Designing a nanobody against a DUF3764 protein

The target is a DUF3764 domain-containing protein from Rhodobacterales, or possibly one domain of it. Its site is largely helical, with contributions from strands and loops.

Target sequence: MKTQVMTFNISNTFEEWVESFDSHRELQAAAGMMPLFRGPHEDDPQKVCVVIQVEDDAKLAAFMAENEASILESGHLLHTTESNTYL

Starting nanobody: QVQLQESGGGLVQPGGSLRLSCAASGRIDGFYQMSWFRQAPGKEREFVAVASRSGSSAFYADSVQGRFTVSRDDAKNTVYLQMNSLKPEDTAVYYCAIVSFSSSSGIQHYWGQGTQVTVSA

Here is the predicted structure of the unmutated complex.
């Protein structure tokens, strides 16, 4: 199990983004992923933090590739993403 | 390593059109997105557009919405930027970019050399 801490900007409102993020809960669980936290930056509602446990990084990468269109549609701007992995 | 080559820049009159292309070569591990950025003289590099691999979704900076169209040819590993109704404010070096995410490399950013677009009355 690894923990990923991700920050990124969104093009939608946080409410629109979180609805989309939460709608993928069953797909995330099937892919061995468990969100621990999702929330906006206190000073910038267009900046989001996600903390997610993953069985392995390959499953996270595969999930993102399979759901690329809905990730982009949720407003996640991948070019703004920073990620750090913790054990 | 990934290499990006932009083409299609040039000099155009206001109201004109240009189509930029960017071909990626080399191996890209994992999930990635291709996007366009630009940098005008004396300004910071700014985001222009991004498209999903399937072409089903795209996102644009407000300043180009409705005038620019991004598209992908996934078989050729190529992204395009159709620029219509060009304005002098669109004058910049345009960069192709890849951001990727993989289990082995984490998040990686790749940039092309840029192609000049000049919109002059």
């Amino acid at each position: 199990m690894k923990t990923q801490v991700m920050t990124f900007n969104i093009s939608n409102t946080f409410e629109e983004w979180v609805e989309s993020f939460d709608s993928h809960r069953e797909l995330q669980a099937a892919a061995g992923m468990m969100p621990l936290f999702r929330g906006p930056h206190e000073d910038d509602p267009q900046k989001v933090c996600v903390v997610i446990q993953v069985e392995d990084d390959a499953k996270l990468a595969a999930f993102m590739a399979e759901n690329e269109a809905s990730i982009l549609e949720s407003g996640h701007l991948l070019h703004t993403t920073e990620s750090n992995t913790y054990l | 390593q990934v290499q990006l080559q932009e083409s299609g820049g040039g000099l155009v009159q206001p109201g004109g059109s240009l189509r930029l292309s960017c071909a990626a070569s080399g191996r890209i591990d994992g999930f990635y997105q291709m996007s366009w950025f630009r940098q005008a003289p004396g300004k910071e590099r700014e985001f222009v557009a991004v498209a999903s691999r399937s072409g089903s979704s795209a996102f644009y900076a407000d300043s180009v919405q409705g005038r620019f169209t991004v598209s992908r040819d996934d078989a050729k590993n190529t992204v395009y930027l159709q620029m219509n109704s060009l304005k002098p404010e669109d004058t910049a070096v345009y960069y192709c970019a890849i951001v990727s995410f993989s289990s082995s490399s984490g998040i990686q950013h790749y940039w092309g050399q840029g192609t000049q677009v000049t919109v002059s009355a």

Every structure here is a computer model, and every effect on binding is calculated from those models rather than measured. Residues are numbered sequentially along each chain, not by an antibody scheme. Each round makes substitutions in the parent, the best nanobody so far.

1. What happens when Phe31 to Trp in CDR1 is paired with Ser57 to Gly in CDR2? Prediction: Binding weakens greatly, and the parent stays. Phe31 lies against target Met64, Ala65, Glu68 and Leu78, while Ser57 touches target Leu72 and hydrogen-bonds to Glu73. The variant cannot be placed reliably. Tryptophan may be too bulky and glycine too flexible, but their effects are inseparable.

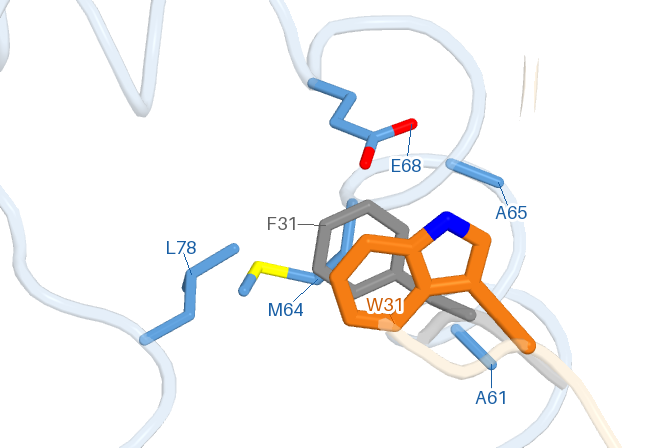
Phe31 to Trp beside target Ala61, Met64, Ala65, Glu68 and Leu78, with the old side chain gray, the new one orange and target residues blue. Throughout, dashed lines are the polar contacts of just the one model drawn; only those that persist from model to model count as bonds in the text.

2. How does Val99 to Met in CDR3 fare? Prediction: It weakens binding and is dropped. Valine rests against target Leu78 and His79. The variant's position is uncertain, though the longer methionine plausibly fits this space less well.

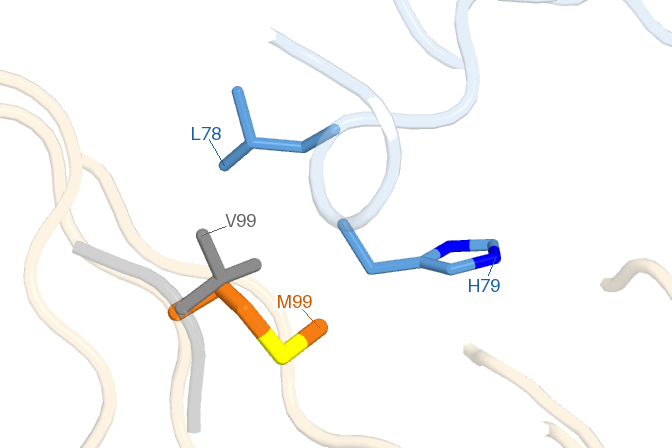
Val99 to Met beside target Leu78 and His79.

3. What follows from Ser52 to Arg with Phe59 to Gln, both in CDR2? Prediction: Binding is much weaker, so neither is kept. Ser52 meets target Glu68, and Phe59 covers target Ser11 and Leu77. No dependable arrangement emerges for the variant. Arginine could pair with glutamate, but its bulk or the loss of the aromatic ring may outweigh that.

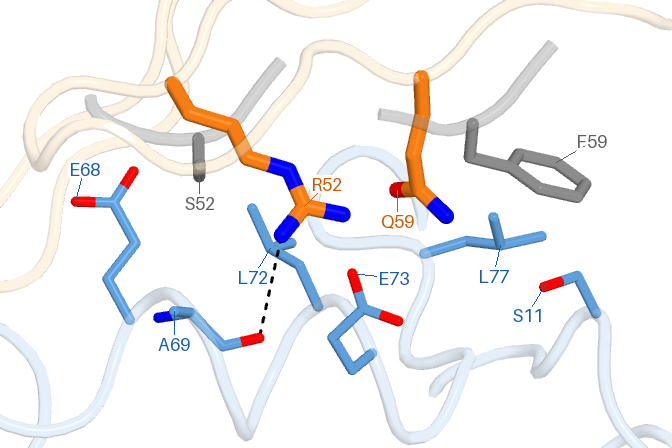
Ser52 to Arg and Phe59 to Gln near target Ser11, Glu68, Leu72 and Leu77.

4. What about Ala51 to Ser and Ser52 to Val in CDR2, plus Ser103 to Asp in CDR3? Prediction: Binding is about the same, and the parent stays. The nanobody shifts, and position 51 loses its marginal contacts. Position 52 moves from target Glu68 to Leu72, and position 103 from target Asp57 and Ala58 to Ala65. Phe31 trades target Met64 and Ala65 for Ile71 and Leu72, while binder Arg53 loses its backbone hydrogen bond to target Glu68. Gains and losses may cancel.

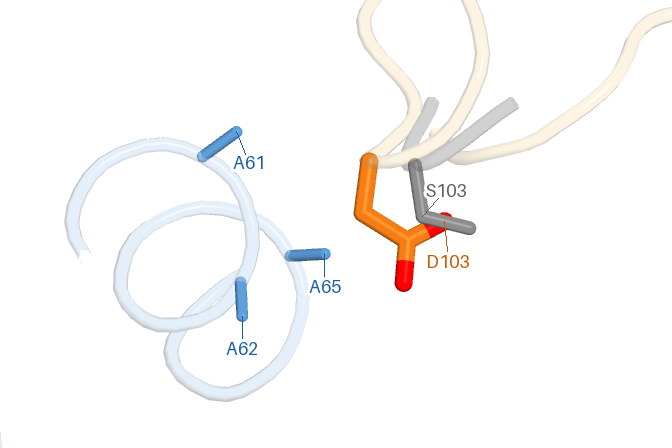
Ser103 to Asp near target Ala61, Ala62 and Ala65, with the old binder laid onto the new pose.

5. What does Val50 to Tyr in CDR2 do? Prediction: It weakens binding and is discarded. Valine only grazes target Leu72. The tyrosine variant has no trustworthy placement, perhaps because a large ring lacks room here.

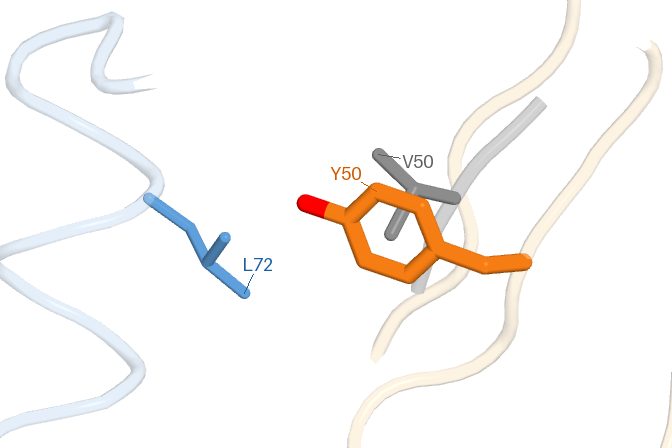
Val50 to Tyr beside target Leu72.

6. How does Phe101 to Ser in CDR3 affect binding? Prediction: A large weakening leaves the parent in place. The ring sits against target Leu60, Ala61 and Met64, a nonpolar helical patch. The new contacts are uncertain, but small, polar serine probably cannot cover that surface.

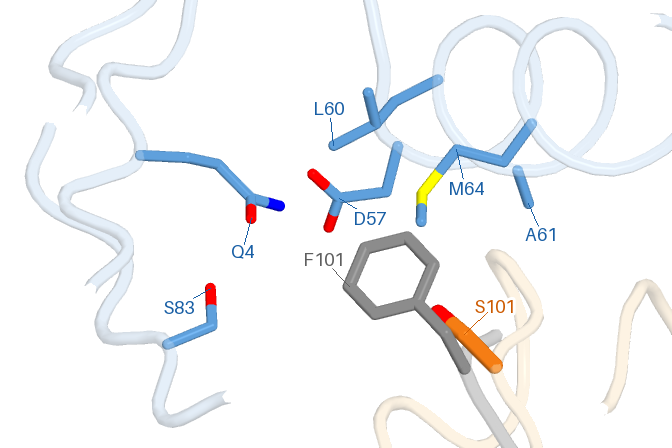
Phe101 to Ser near target Leu60, Ala61 and Met64, with the variant laid onto the earlier pose.

7. What if CDR3 takes both Ile107 to Val and His109 to Phe? Prediction: The pair strengthens binding, giving a new parent. Position 107 still meets target Thr81, and position 109 target His79. Elsewhere, Ser52, Ser57 and Phe101 gain packing against target Ala69, Glu73 and Met6 respectively, while Ser103 leaves target Ala58. The interface may settle more snugly, though neither substitution can take sole credit.

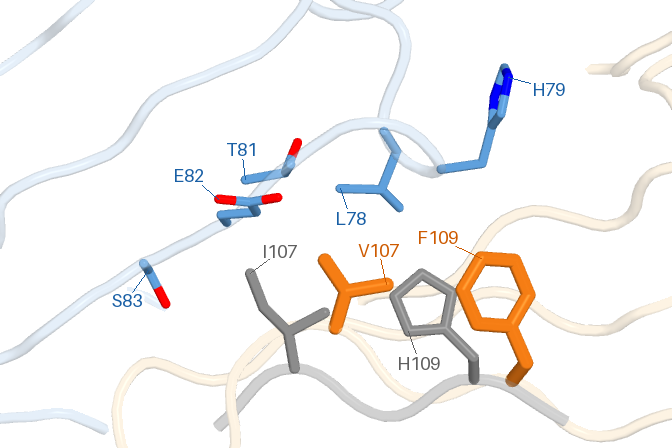
Ile107 to Val and His109 to Phe near target Leu78, His79 and Thr81.

8. What comes of Ser52 to Thr in CDR2? Prediction: Binding strengthens, and this design becomes the parent. Serine touches target Ala69, whereas threonine lies against target Glu68 and Leu72. Its extra methyl group may fill a small gap while preserving the hydroxyl, even though Ser57 loses contact with target Leu72.

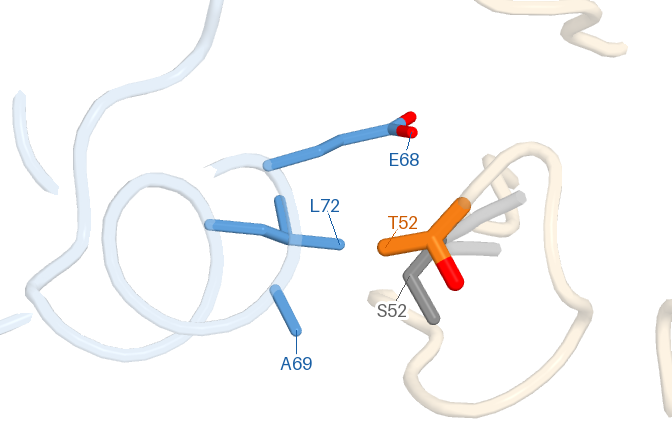
Ser52 to Thr beside target Glu68, Ala69 and Leu72.

9. How does neighboring Arg53 to Leu fare? Prediction: It weakens binding, so arginine stays. The backbone hydrogen bond to target Glu68 survives, and leucine adds packing against that residue. These contacts do not explain the result, though losing a positive charge near glutamate might.

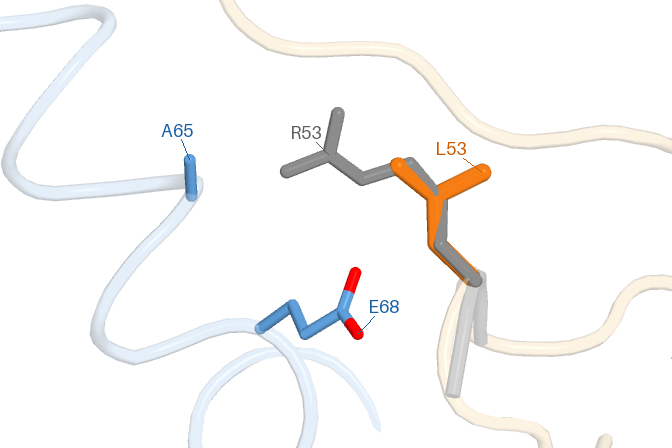
Arg53 to Leu beside target Ala65 and Glu68.

10. What does Phe31 to Leu do in CDR1? Prediction: Binding weakens sharply, and phenylalanine is retained. Both side chains reach target Met64, Ala65, Glu68 and Leu78, so the partners alone offer no explanation. A broad, flat ring may cover them more fully.

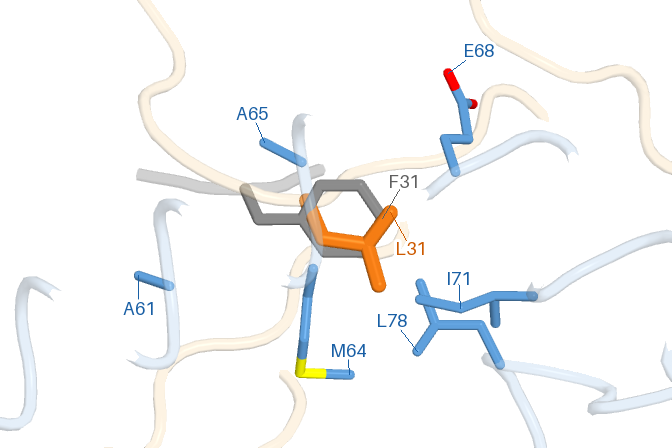
Phe31 to Leu beside target Met64, Ala65, Glu68 and Leu78.

11. What happens with Arg53 to Tyr and Phe59 to Thr in CDR2, plus Ser104 to Lys in CDR3? Prediction: Together they greatly weaken binding and are dropped. In the parent, Arg53 hydrogen-bonds to target Glu68 through the backbone, Phe59 covers target Ser11 and Leu77, and Ser104 brushes target Gln4, Asp57 and Thr85. The variant's placement is unresolved. Losing Phe59 is a suspect, as in round 3, but neither round isolates it.

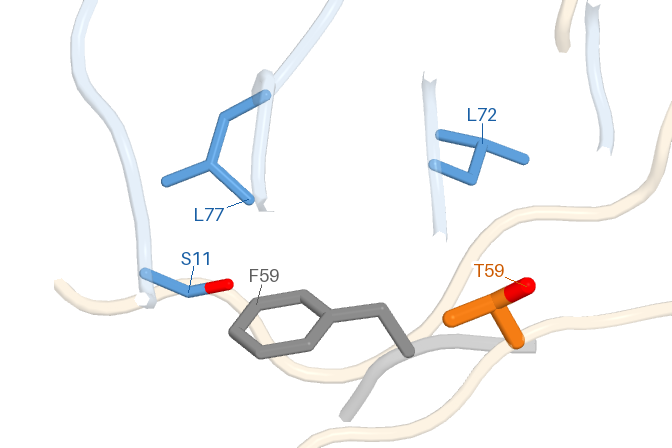
Phe59 to Thr beside target Ser11, Leu72 and Leu77.

12. What happens with Ser57 to Ala and Ala58 to Thr in CDR2, plus Ser103 to Ala in CDR3? Prediction: Together they strengthen binding, and all carry forward. Position 57 loses its hydrogen bond to target Glu73 but rests against both that residue and target Ala69. Position 58 still only skims target Leu72. Position 103 leaves target Gln4, keeping contact with Asp57 and a backbone hydrogen bond to Thr85. Binder Phe59 also reaches target Leu72, so improved packing may repay the lost hydrogen bonds.

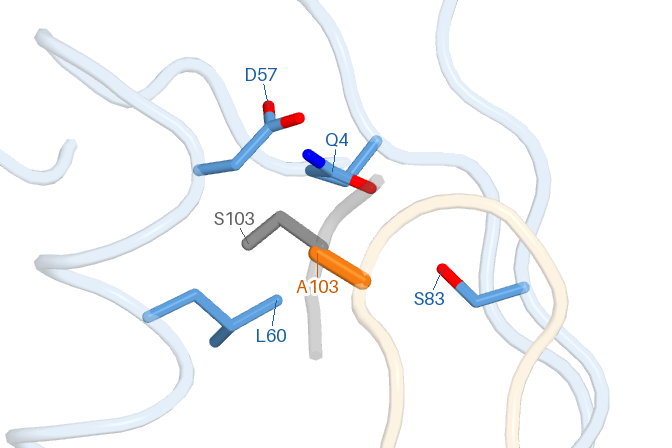
Ser103 to Ala near target Gln4, Asp57, Leu60 and Ser83.

13. How does CDR2 respond to Thr52 to Leu? Prediction: Binding becomes far weaker, and threonine stays. Threonine nestles against target Glu68 and Leu72, whereas the leucine variant finds no convincing position. A size limit would fit the earlier rounds: serine, threonine and valine appear tolerated, while arginine occurs in a design predicted to bind much more weakly.

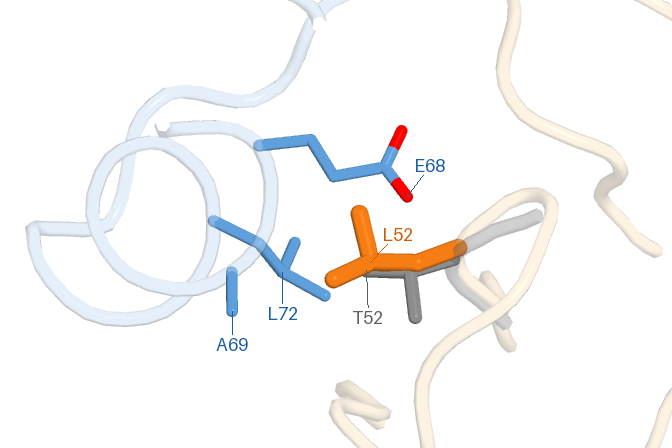
Thr52 to Leu beside target Glu68, Ala69 and Leu72.

14. What about Tyr32 to Asn in CDR1 with Val107 to Asn in CDR3? Prediction: The pair weakens binding greatly and is set aside. Position 32 has no stable target contact before or after. Position 107 exchanges packing against target Thr81 for hydrogen bonds to the target backbone at Leu78 and Thr81. Those may not repay stripping water from asparagine, or Tyr32 may support its own loop.

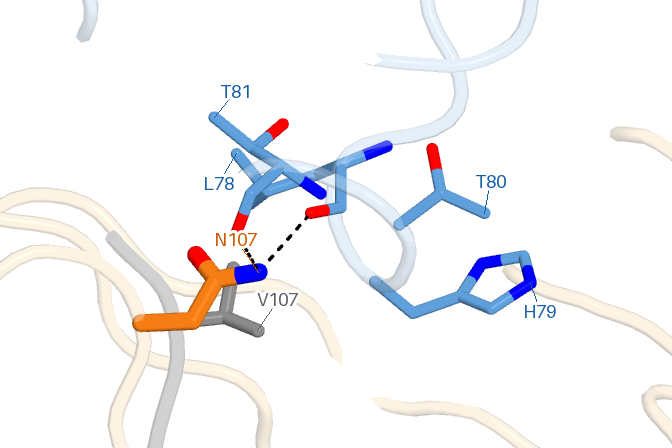
Val107 to Asn beside target Leu78, His79, Thr80 and Thr81.

15. What is the effect of Phe109 to Ile in CDR3? Prediction: Binding is much weaker, so the parent stands. Phenylalanine presses against target His79, which isoleucine scarcely reaches. Both are hydrophobic, suggesting that the ring's shape and reach matter.

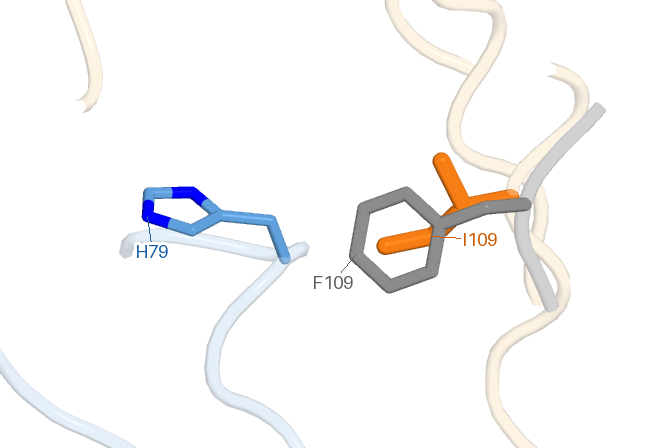
Phe109 to Ile beside target His79.

16. How do Asp29 to Ser in CDR1 and Ser105 to Arg in CDR3 fare? Prediction: Binding is essentially unchanged, and neither is adopted. These positions make no lasting target contact in either design, which probably explains why the charge changes matter little.

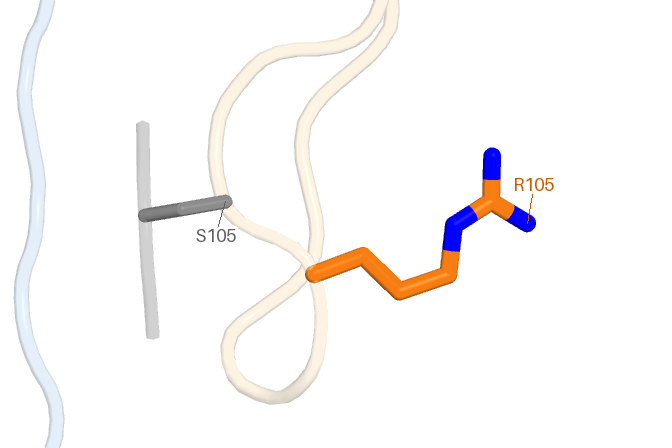
Ser105 to Arg, with the old binder laid onto the new pose and no target residue close enough to draw.

17. What follows from Gln33 to Met in CDR1 with Phe109 to Leu in CDR3? Prediction: Binding weakens greatly, and the parent is kept. Gln33 contacts target Leu78 and Phe109 target His79, but the variant's contacts cannot be established. Losing the ring would echo round 15, although methionine may also contribute.

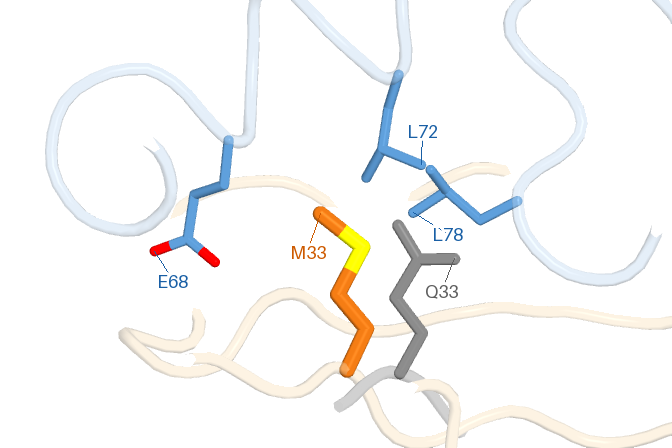
Gln33 to Met near target Glu68, Leu72 and Leu78.

The best design comes from round 12 and carries Ser52 to Thr, Ser57 to Ala, Ala58 to Thr, Ser103 to Ala, Ile107 to Val and His109 to Phe. Together these are predicted to strengthen binding greatly over the start, with a confidently modelled interface.

Final nanobody: QVQLQESGGGLVQPGGSLRLSCAASGRIDGFYQMSWFRQAPGKEREFVAVATRSGSATFYADSVQGRFTVSRDDAKNTVYLQMNSLKPEDTAVYYCAIVSFSASSGVQFYWGQGTQVTVSA

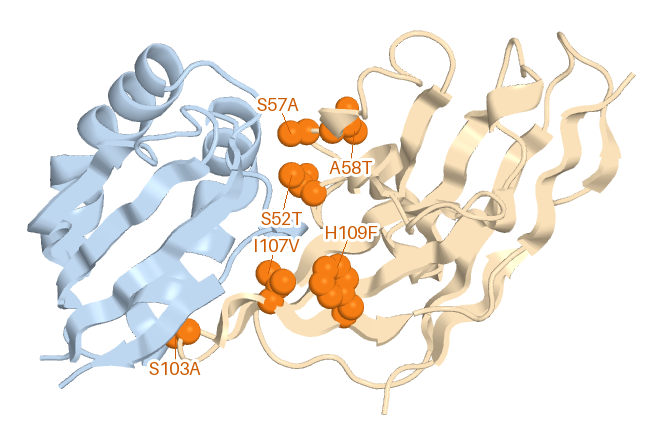
The final complex, with the target pale blue, the binder pale orange and side chains that differ from the start as orange spheres.

Against this target, the predictions favor aromatic rings at the main contacts: Phe31 on target Met64, Ala65, Glu68 and Leu78; Phe101 on target Met6, Leu60, Met64 and Leu78; and Phe109 on target His79. Phe59, over target Ser11, Leu72 and Leu77, probably belongs with them, though it is never changed alone. Framework Phe37 and Phe47 also meet target His79 but remain untested.

Between the rings, the predictions favor compact binder residues: Val50, Thr52 and Val99, along with Ala57, Ala103 and Val107, whose support comes only from combined substitutions. Arginine is preferred to leucine at position 53, near target Glu68. The predictions argue against removing the rings, putting large side chains at positions 50, 52 or 99, and assuming that an added hydrogen bond or contact must help.